# Designing a minibinder for the ATP synthase epsilon subunit

A tyrosine sits among nonpolar side chains on the strands of our target, the epsilon subunit of F0F1 ATP synthase from Alphaproteobacteria. It marks one part of the binding site. The other is a helical stretch where methionines and leucines lie between charged residues.

Target sequence: MSGFTLHLQSGGQVENLENVTSFSAADASGSFGLKAGHERFMTVLESGLARYRQSAGRWRYLALSGGILYFIDNELFLCTHRYVRSENYQEVTAAISEILAEEEETRKDLKTSISRMEQEMARRLWDLQRERV

The starting binder has 74 residues and three helices: MKYILDKEEFDLLLEVFKEFVKEISKDKGSVSEDNKQIFKNMLKALKKHMPENGIISYSLFLKASKVAIKTMIS

A model of the two together, with the target as the first chain:
């Protein structure tokens, strides 16, 4: 049975789960899955539920506050602000509810800073492309 | 439509990202050690997937940058 290592990384918490045979989560395009030997892949995850499976075991679940996911050299990295890995279904579902509620409270100053960054990136990229002859 | 960044474009956008992170960090006054580590993890992810090691689109780079900023200062 082919497997890979799943690296769960947050600010104060790091877990490395070995012999993961399948991982499933969602990005802006919808649900997707990864298995051992997958080509190099990177995406940004939606907040919510993810799941993984080790060897011939059953599915296990994670609550996530979004994050950056990348698969390289048969290793999967999930970089997130917060994740909850638990055998207790109620703990996982409570964490998802809390995460989603927190996301509805986005401060205006944060939105402005992100918008300014996006505009500056677009402007500098456009300027660079124009200066290439 | 998917616009793929070359190395020069990636490096330019990465510098813009770093400029804004620095600016936001000064305005906030302090960033927790946990949030600094989260930022480092996400920056590493972006660098691992840059054109020399993989392919990244402008839209994906922008989305990852937004997530990293939101996480760092939340």
């Amino acid at each position: 049975m082919s497997g890979f290592t799943l690296h769960l990384q947050s600010g104060g918490q790091v877990e490395n789960l070995e012999n993961v045979t399948s991982f499933s989560a969602a990005d802006a395009s919808g649900s997707f899955g990864l298995k051992a030997g997958h080509e190099r892949f990177m995406t940004v995850l939606e907040s919510g539920l993810a799941r993984y499976r080790q060897s011939a075991g059953r599915w296990r679940y994670l609550a996530l506050s979004g994050g950056i996911l990348y698969f390289i050299d048969n290793e999967l990295f999930l970089c997130t602000h917060r994740y909850v890995r638990s055998e207790n279904y109620q703990e996982v579902t409570a964490a998802i509810s809390e995460i989603l509620a927190e996301e509805e409270e986005t401060r205006k100053d944060l939105k402005t800073s992100i918008s300014r960054m996006e505009q500056e990136m677009a402007r500098r990229l456009w300027d660079l492309q124009r200066e290439r002859v | 439509m998917k616009y793929i960044l070359d190395k020069e474009e990636f490096d330019l956008l990465l510098e813009v990202f770093k400029e804004f992170v620095k600016e936001i960090s000064k305005d906030k006054g302090s960033v927790s050690e946990d949030n600094k580590q989260i930022f480092k993890n996400m920056l590493k992810a972006l660098k691992k997937h840059m054109p020399e090691n993989g392919i990244i689109s402008y839209s994906l780079f922008l989305k990852a940058s937004k997530v990293a900023i939101k996480t760092m200062i939340s």

Binder helix 1 follows the target's helical stretch, helix 2 lies against its strands, and helix 3 touches both. Each mutant is made from the best design so far, the incumbent, and compared with it. All structures and binding effects here are computed rather than measured, and may be mistaken.

1. What do A45I and I69L do together? They are predicted to stabilize the complex. In helix 2, alanine 45 touches only target Y70, while isoleucine also reaches target M42 and I68. In helix 3, leucine 69 keeps target M117 but lets go of I114. Fuller coverage of the nonpolar strands is a plausible cause, though neither mutation is tested alone. Both are carried forward.

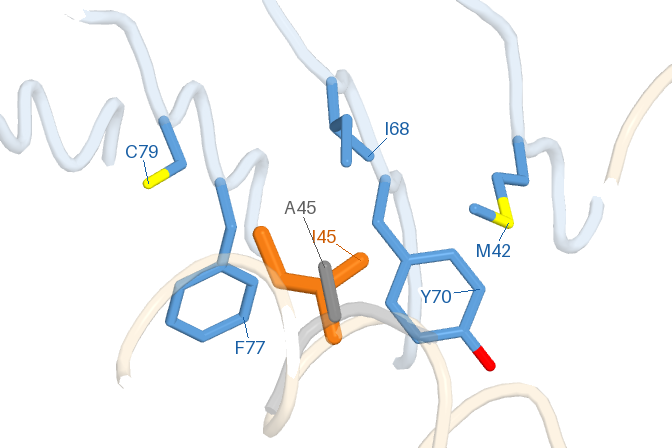
A45I, with the old side chain in gray, the new one in orange, and target residues including M42, I68 and Y70 in blue. Only one of the repeated predictions is pictured each time, with dashes for its possible hydrogen bonds; the discussion ignores those that don't recur across predictions.

2. How does the binder take M42F with K63I? Predicted affinity falls sharply. The binder's M42 normally nestles against target I68, C79 and T80, and its K63 lies on target V44. The mutant cannot be placed reliably, so its contacts are unknown. A rigid ring may not fit where methionine bends, but either mutation could be responsible.

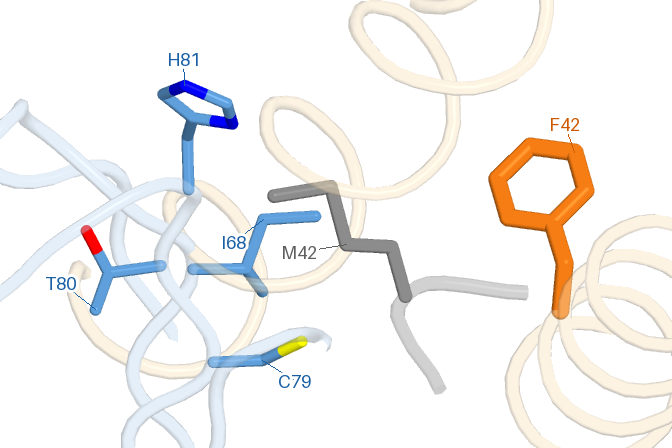
M42F laid onto the earlier design's pose, beside target I68, C79, T80 and H81.

3. Does K66R make a difference in helix 3? The modelled interface is about as good as before. Arginine, like lysine, rests on target I114 and forms a salt bridge with E118, so either long, positive side chain seems to serve. The incumbent keeps its lysine.

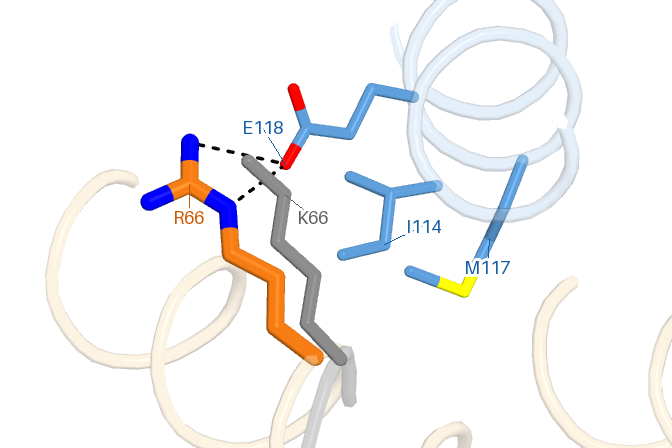
K66R with target I114, M117 and E118.

4. What about K70I, a turn further along? Predicted affinity rises, and this mutant becomes the incumbent. Lysine lies against target L110 and I114, whereas isoleucine meets T106 and I114. Binder F17 also picks up target M117 and M121, while binder S65 leaves M117. The lysine has no salt bridge to the target, so an uncharged side chain may better suit this largely nonpolar patch.

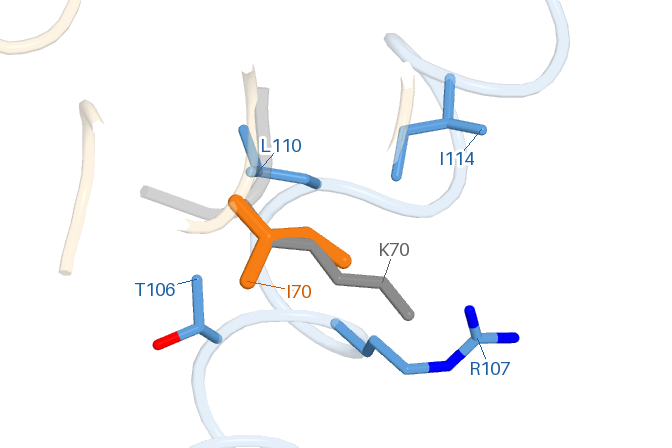
K70I with target T106, R107, L110 and I114.

5. How does A64I fare in helix 3? It is expected to hurt, so alanine stays. Isoleucine keeps the contact with target I68 and adds target M42, but binder L46 loses that same methionine, and the binder's own M42 loses target T80. The branched side chain may be crowding its neighbours away from the strands.

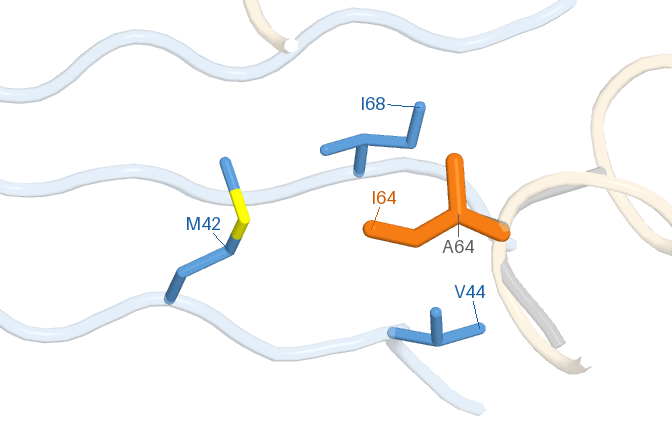
A64I with target M42, V44 and I68.

6. What follows from reversing a charge with E19K? Predicted affinity hardly moves, and the incumbent stands. The helix 1 glutamate forms a salt bridge with target R124, while lysine only grazes target E120. The bridge apparently adds little, as is common when water competes for both charges.

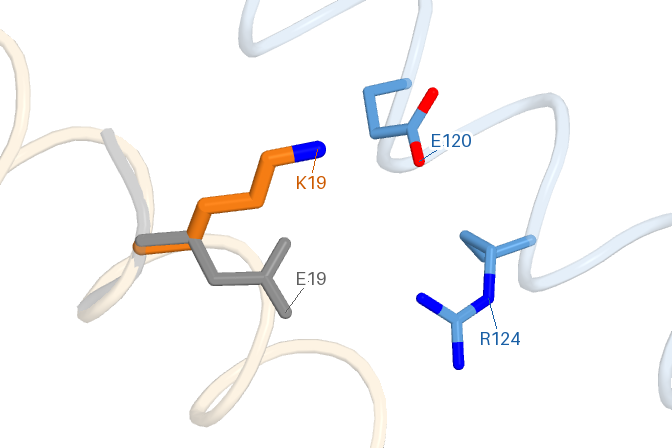
E19K with target E120 and R124.

7. What happens when L60A is paired with I70L? The modelled interface deteriorates badly, and both are dropped. Leucine 60 in helix 3 covers target T43 and V44, where alanine makes no lasting contact. Leucine 70 retains target T106 and I114 and adds R107 and L110. Lost packing on the strands looks the likelier cause, although the two effects cannot be separated.

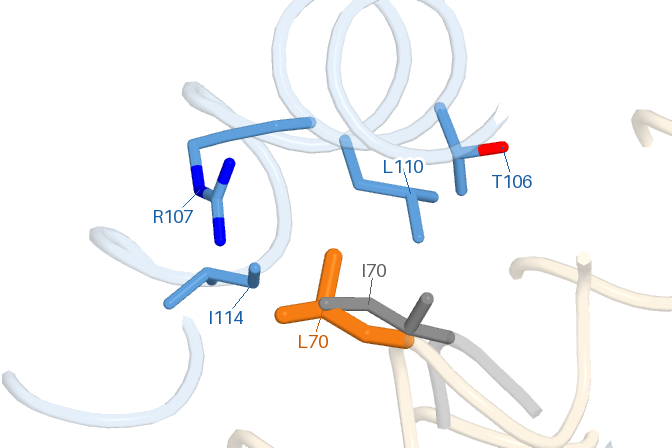
I70L with target T106, R107, L110 and I114.

8. Does exchanging rings through H49F matter? It is expected neither to help nor to hurt. The helix 2 histidine touches target R40, M42 and Y70, and hydrogen bonds to the tyrosine. Phenylalanine cannot make that bond, but lies against target F41, M42 and Y70, perhaps compensating with nonpolar contact. Histidine is retained.

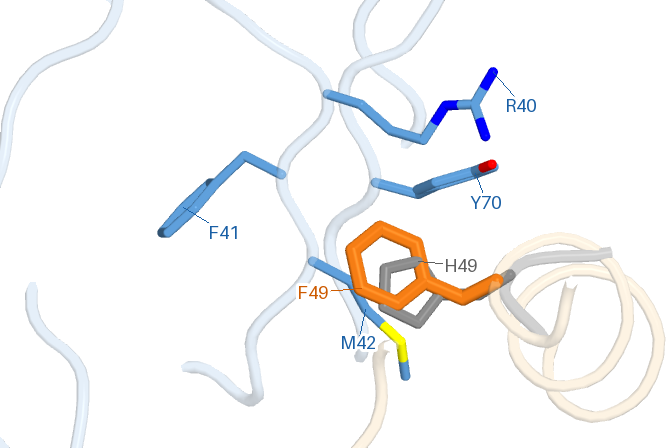
H49F with target R40, F41, M42 and Y70.

9. What does L12T do to helix 1? The complex is predicted to be about as stable, and leucine remains. Leucine spans target R124 and L128, while the shorter threonine reaches only R124. Binder E19 also loses its salt bridge to that arginine, again suggesting that the pairing is dispensable.

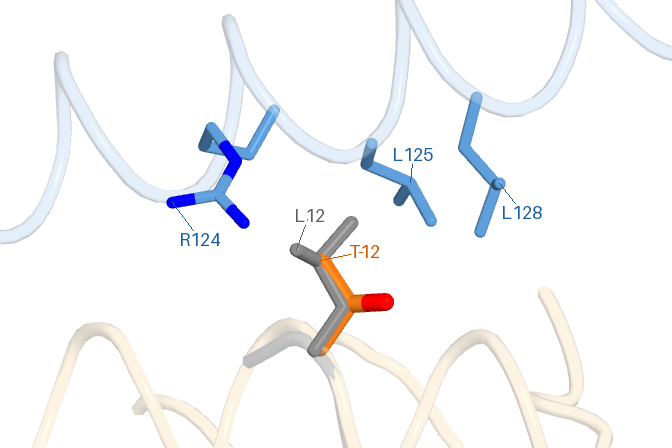
L12T with target R124, L125 and L128.

10. How does Y58Q play out in helix 3? It is predicted to destabilize the complex severely. Tyrosine leans on target L125, and with glutamine no dependable binding arrangement emerges. Since this mutation comes alone, the tyrosine evidently matters in the model, possibly because its broad ring supports packing that a flexible, polar side chain cannot.

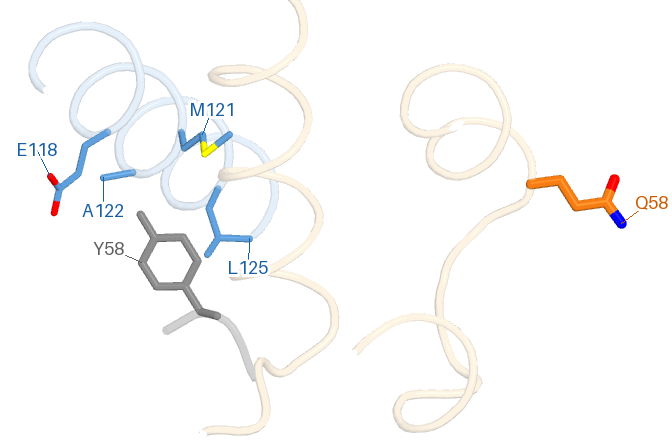
Y58Q laid onto the earlier design's pose, near target E118, M121, A122 and L125.

11. And A68M, in the same helix? The modelled interface improves, making this the new incumbent. Alanine has no consistent target partner, but methionine extends to target I68. Binder I45, K63 and S65 gain contacts with target M42, A28 and M117 respectively, while some others lapse, including that of binder A64 with target I68. A flexible, nonpolar chain probably fills space that alanine leaves empty.

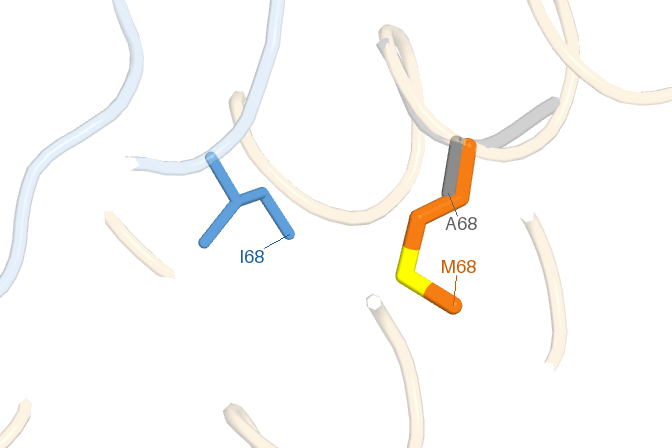
A68M with target I68.

12. What comes of K48D, a charge reversal in helix 2? Predicted affinity stays level. In the incumbent, lysine has no persistent hold on the target, whereas aspartate touches target Y70 and hydrogen bonds to it. The cost of stripping water from the carboxylate may cancel the gain. The mutation is not kept.

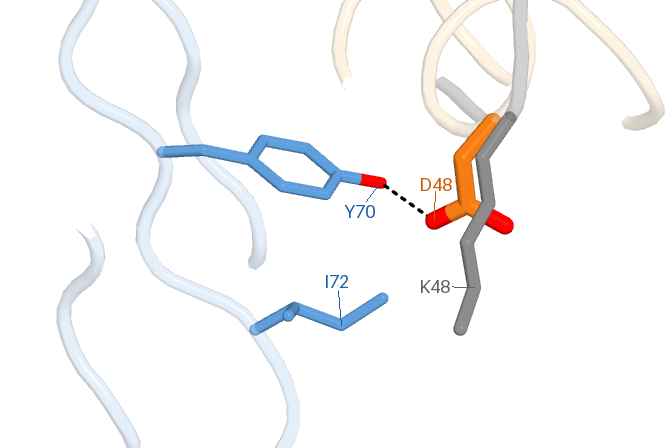
K48D with target Y70 and I72.

13. Does the hydroxyl added by F20Y change anything? Little change in binding is expected, and phenylalanine stays in helix 1. Both rings sit against target R116, M117 and E120, and tyrosine adds a hydrogen bond to the backbone of R116. The shared ring seems to do the useful work.

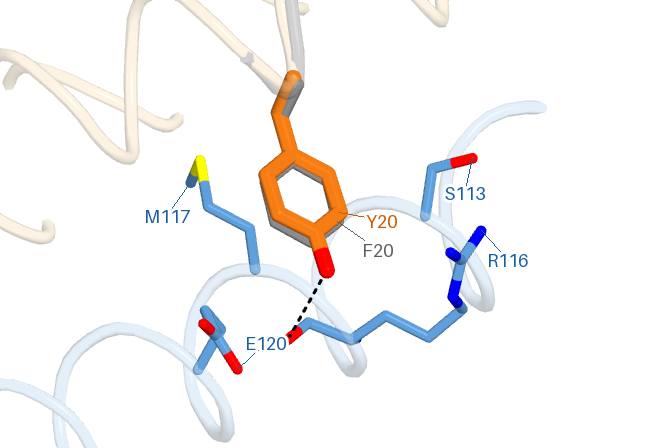
F20Y with target S113, R116, M117 and E120.

14. What if L12E puts a charge on helix 1? The modelled interface holds steady, leaving the incumbent in place. Glutamate preserves leucine's contacts with target R124 and L128 and adds a salt bridge to the arginine, while binder Y58 loses its hydrogen bond to the backbone of target A122. Taken with L12T, this suggests a tolerant position.

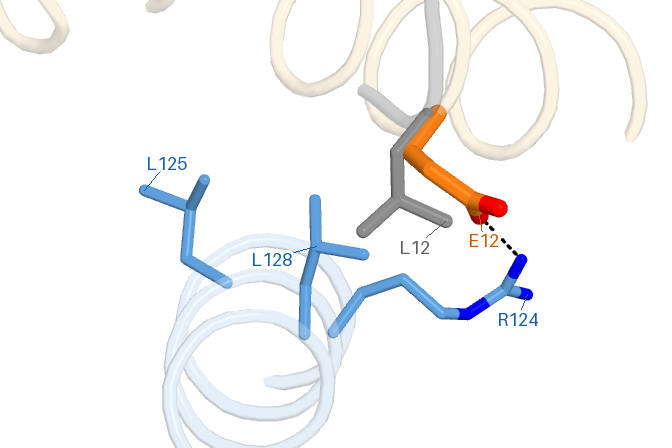
L12E with target R124, L125 and L128.

15. How does helix 3 respond to T71I? Predicted affinity falls, so threonine remains. Both side chains touch target H81, but in the mutant binder N35 loses its hydrogen bond to that histidine, and binder I45 and K63 slip off target M42 and A28. A larger, nonpolar neighbour may disturb the polar arrangement around the histidine.

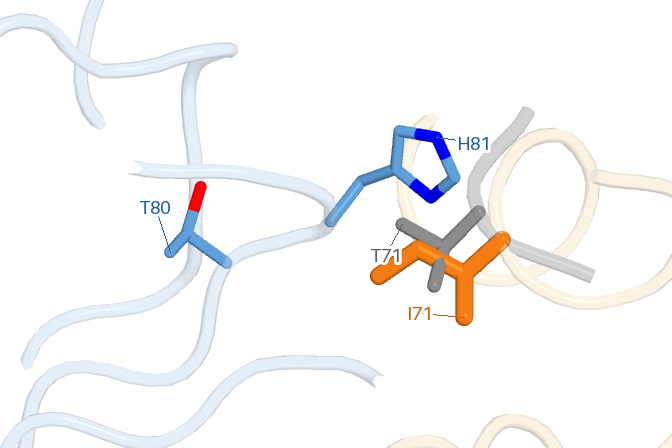
T71I with target T80 and H81.

16. What is the effect of shortening a side chain with L62V? Predicted stability is essentially unchanged, and the incumbent carries on. The helix 3 leucine only brushes target E118 and M121, while valine settles against E118. This position appears to bear little of the load.

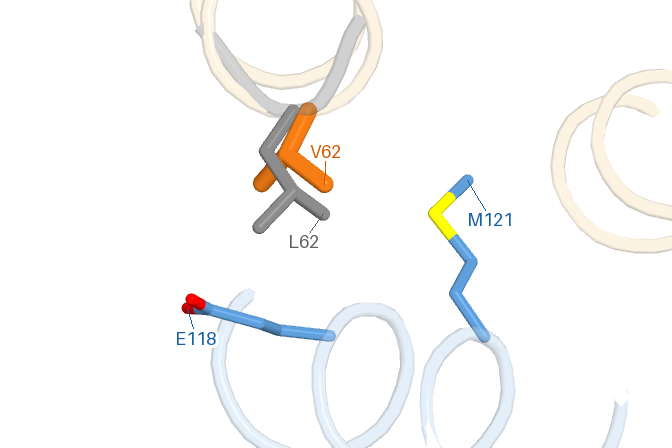
L62V with target E118 and M121.

17. Where does combining E19D with I38W lead? The pair is expected to hurt and is set aside. Aspartate 19 gives up a faint contact with target R124. In helix 2, isoleucine 38 rests on target S10 and G11, whereas tryptophan moves to C79, T80 and H81, and binder M42 loses target T80. The big ring may intrude on that methionine's space, though E19D could contribute too.

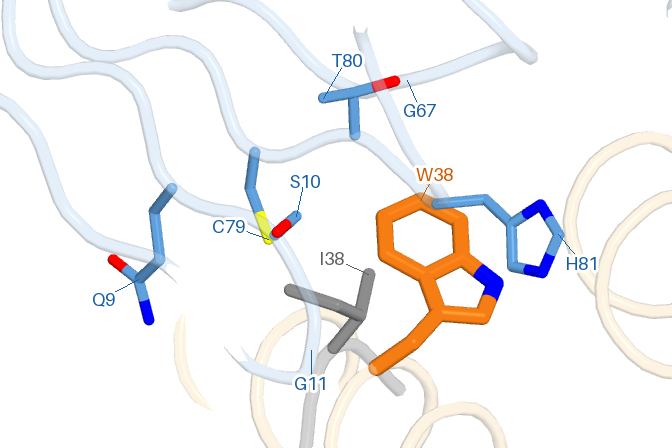
I38W with target residues including S10, G11, C79, T80 and H81.

The best design overall is mutant 11, which carries A45I, A68M, I69L and K70I. Its interface is modelled with confidence, and its predicted binding is far better than that of the starting design.

Final sequence: MKYILDKEEFDLLLEVFKEFVKEISKDKGSVSEDNKQIFKNMLKILKKHMPENGIISYSLFLKASKVMLITMIS

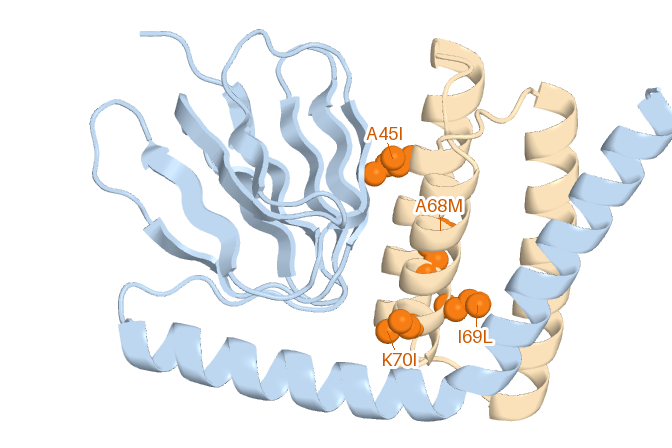
The final complex, with the target in pale blue, the binder in pale orange and side chains that differ from the start as orange spheres.

So what does this target want? On the strands, the predictions favor nonpolar side chains of suitable size around target M42, V44, I68 and Y70. Binder M42, I45, L60, V67 and M68 supply them, with the clearest evidence for the flexible methionine at 68.

Along the target's helical stretch, the predictions favor keeping binder Y58 against target L125, and isoleucine over lysine at binder position 70. Binder F17, F20, F61 and L69 cover the patch formed by target M117 and M121. Salt bridges join binder K66 to target E118, and binder D6, E8 and E9 to target R132, although no mutant tests removing those charges.

Extra bulk needs room, and the predictions favor alanine at binder position 64 and threonine at 71 over isoleucine. They also argue against glutamine at 58 and against the pairs M42F with K63I, L60A with I70L, and E19D with I38W. New hydrogen bonds or salt bridges at binder positions 12, 20 and 48 leave predicted affinity about where it is. The modelled gains come from nonpolar side chains that appear to fit without crowding their neighbours.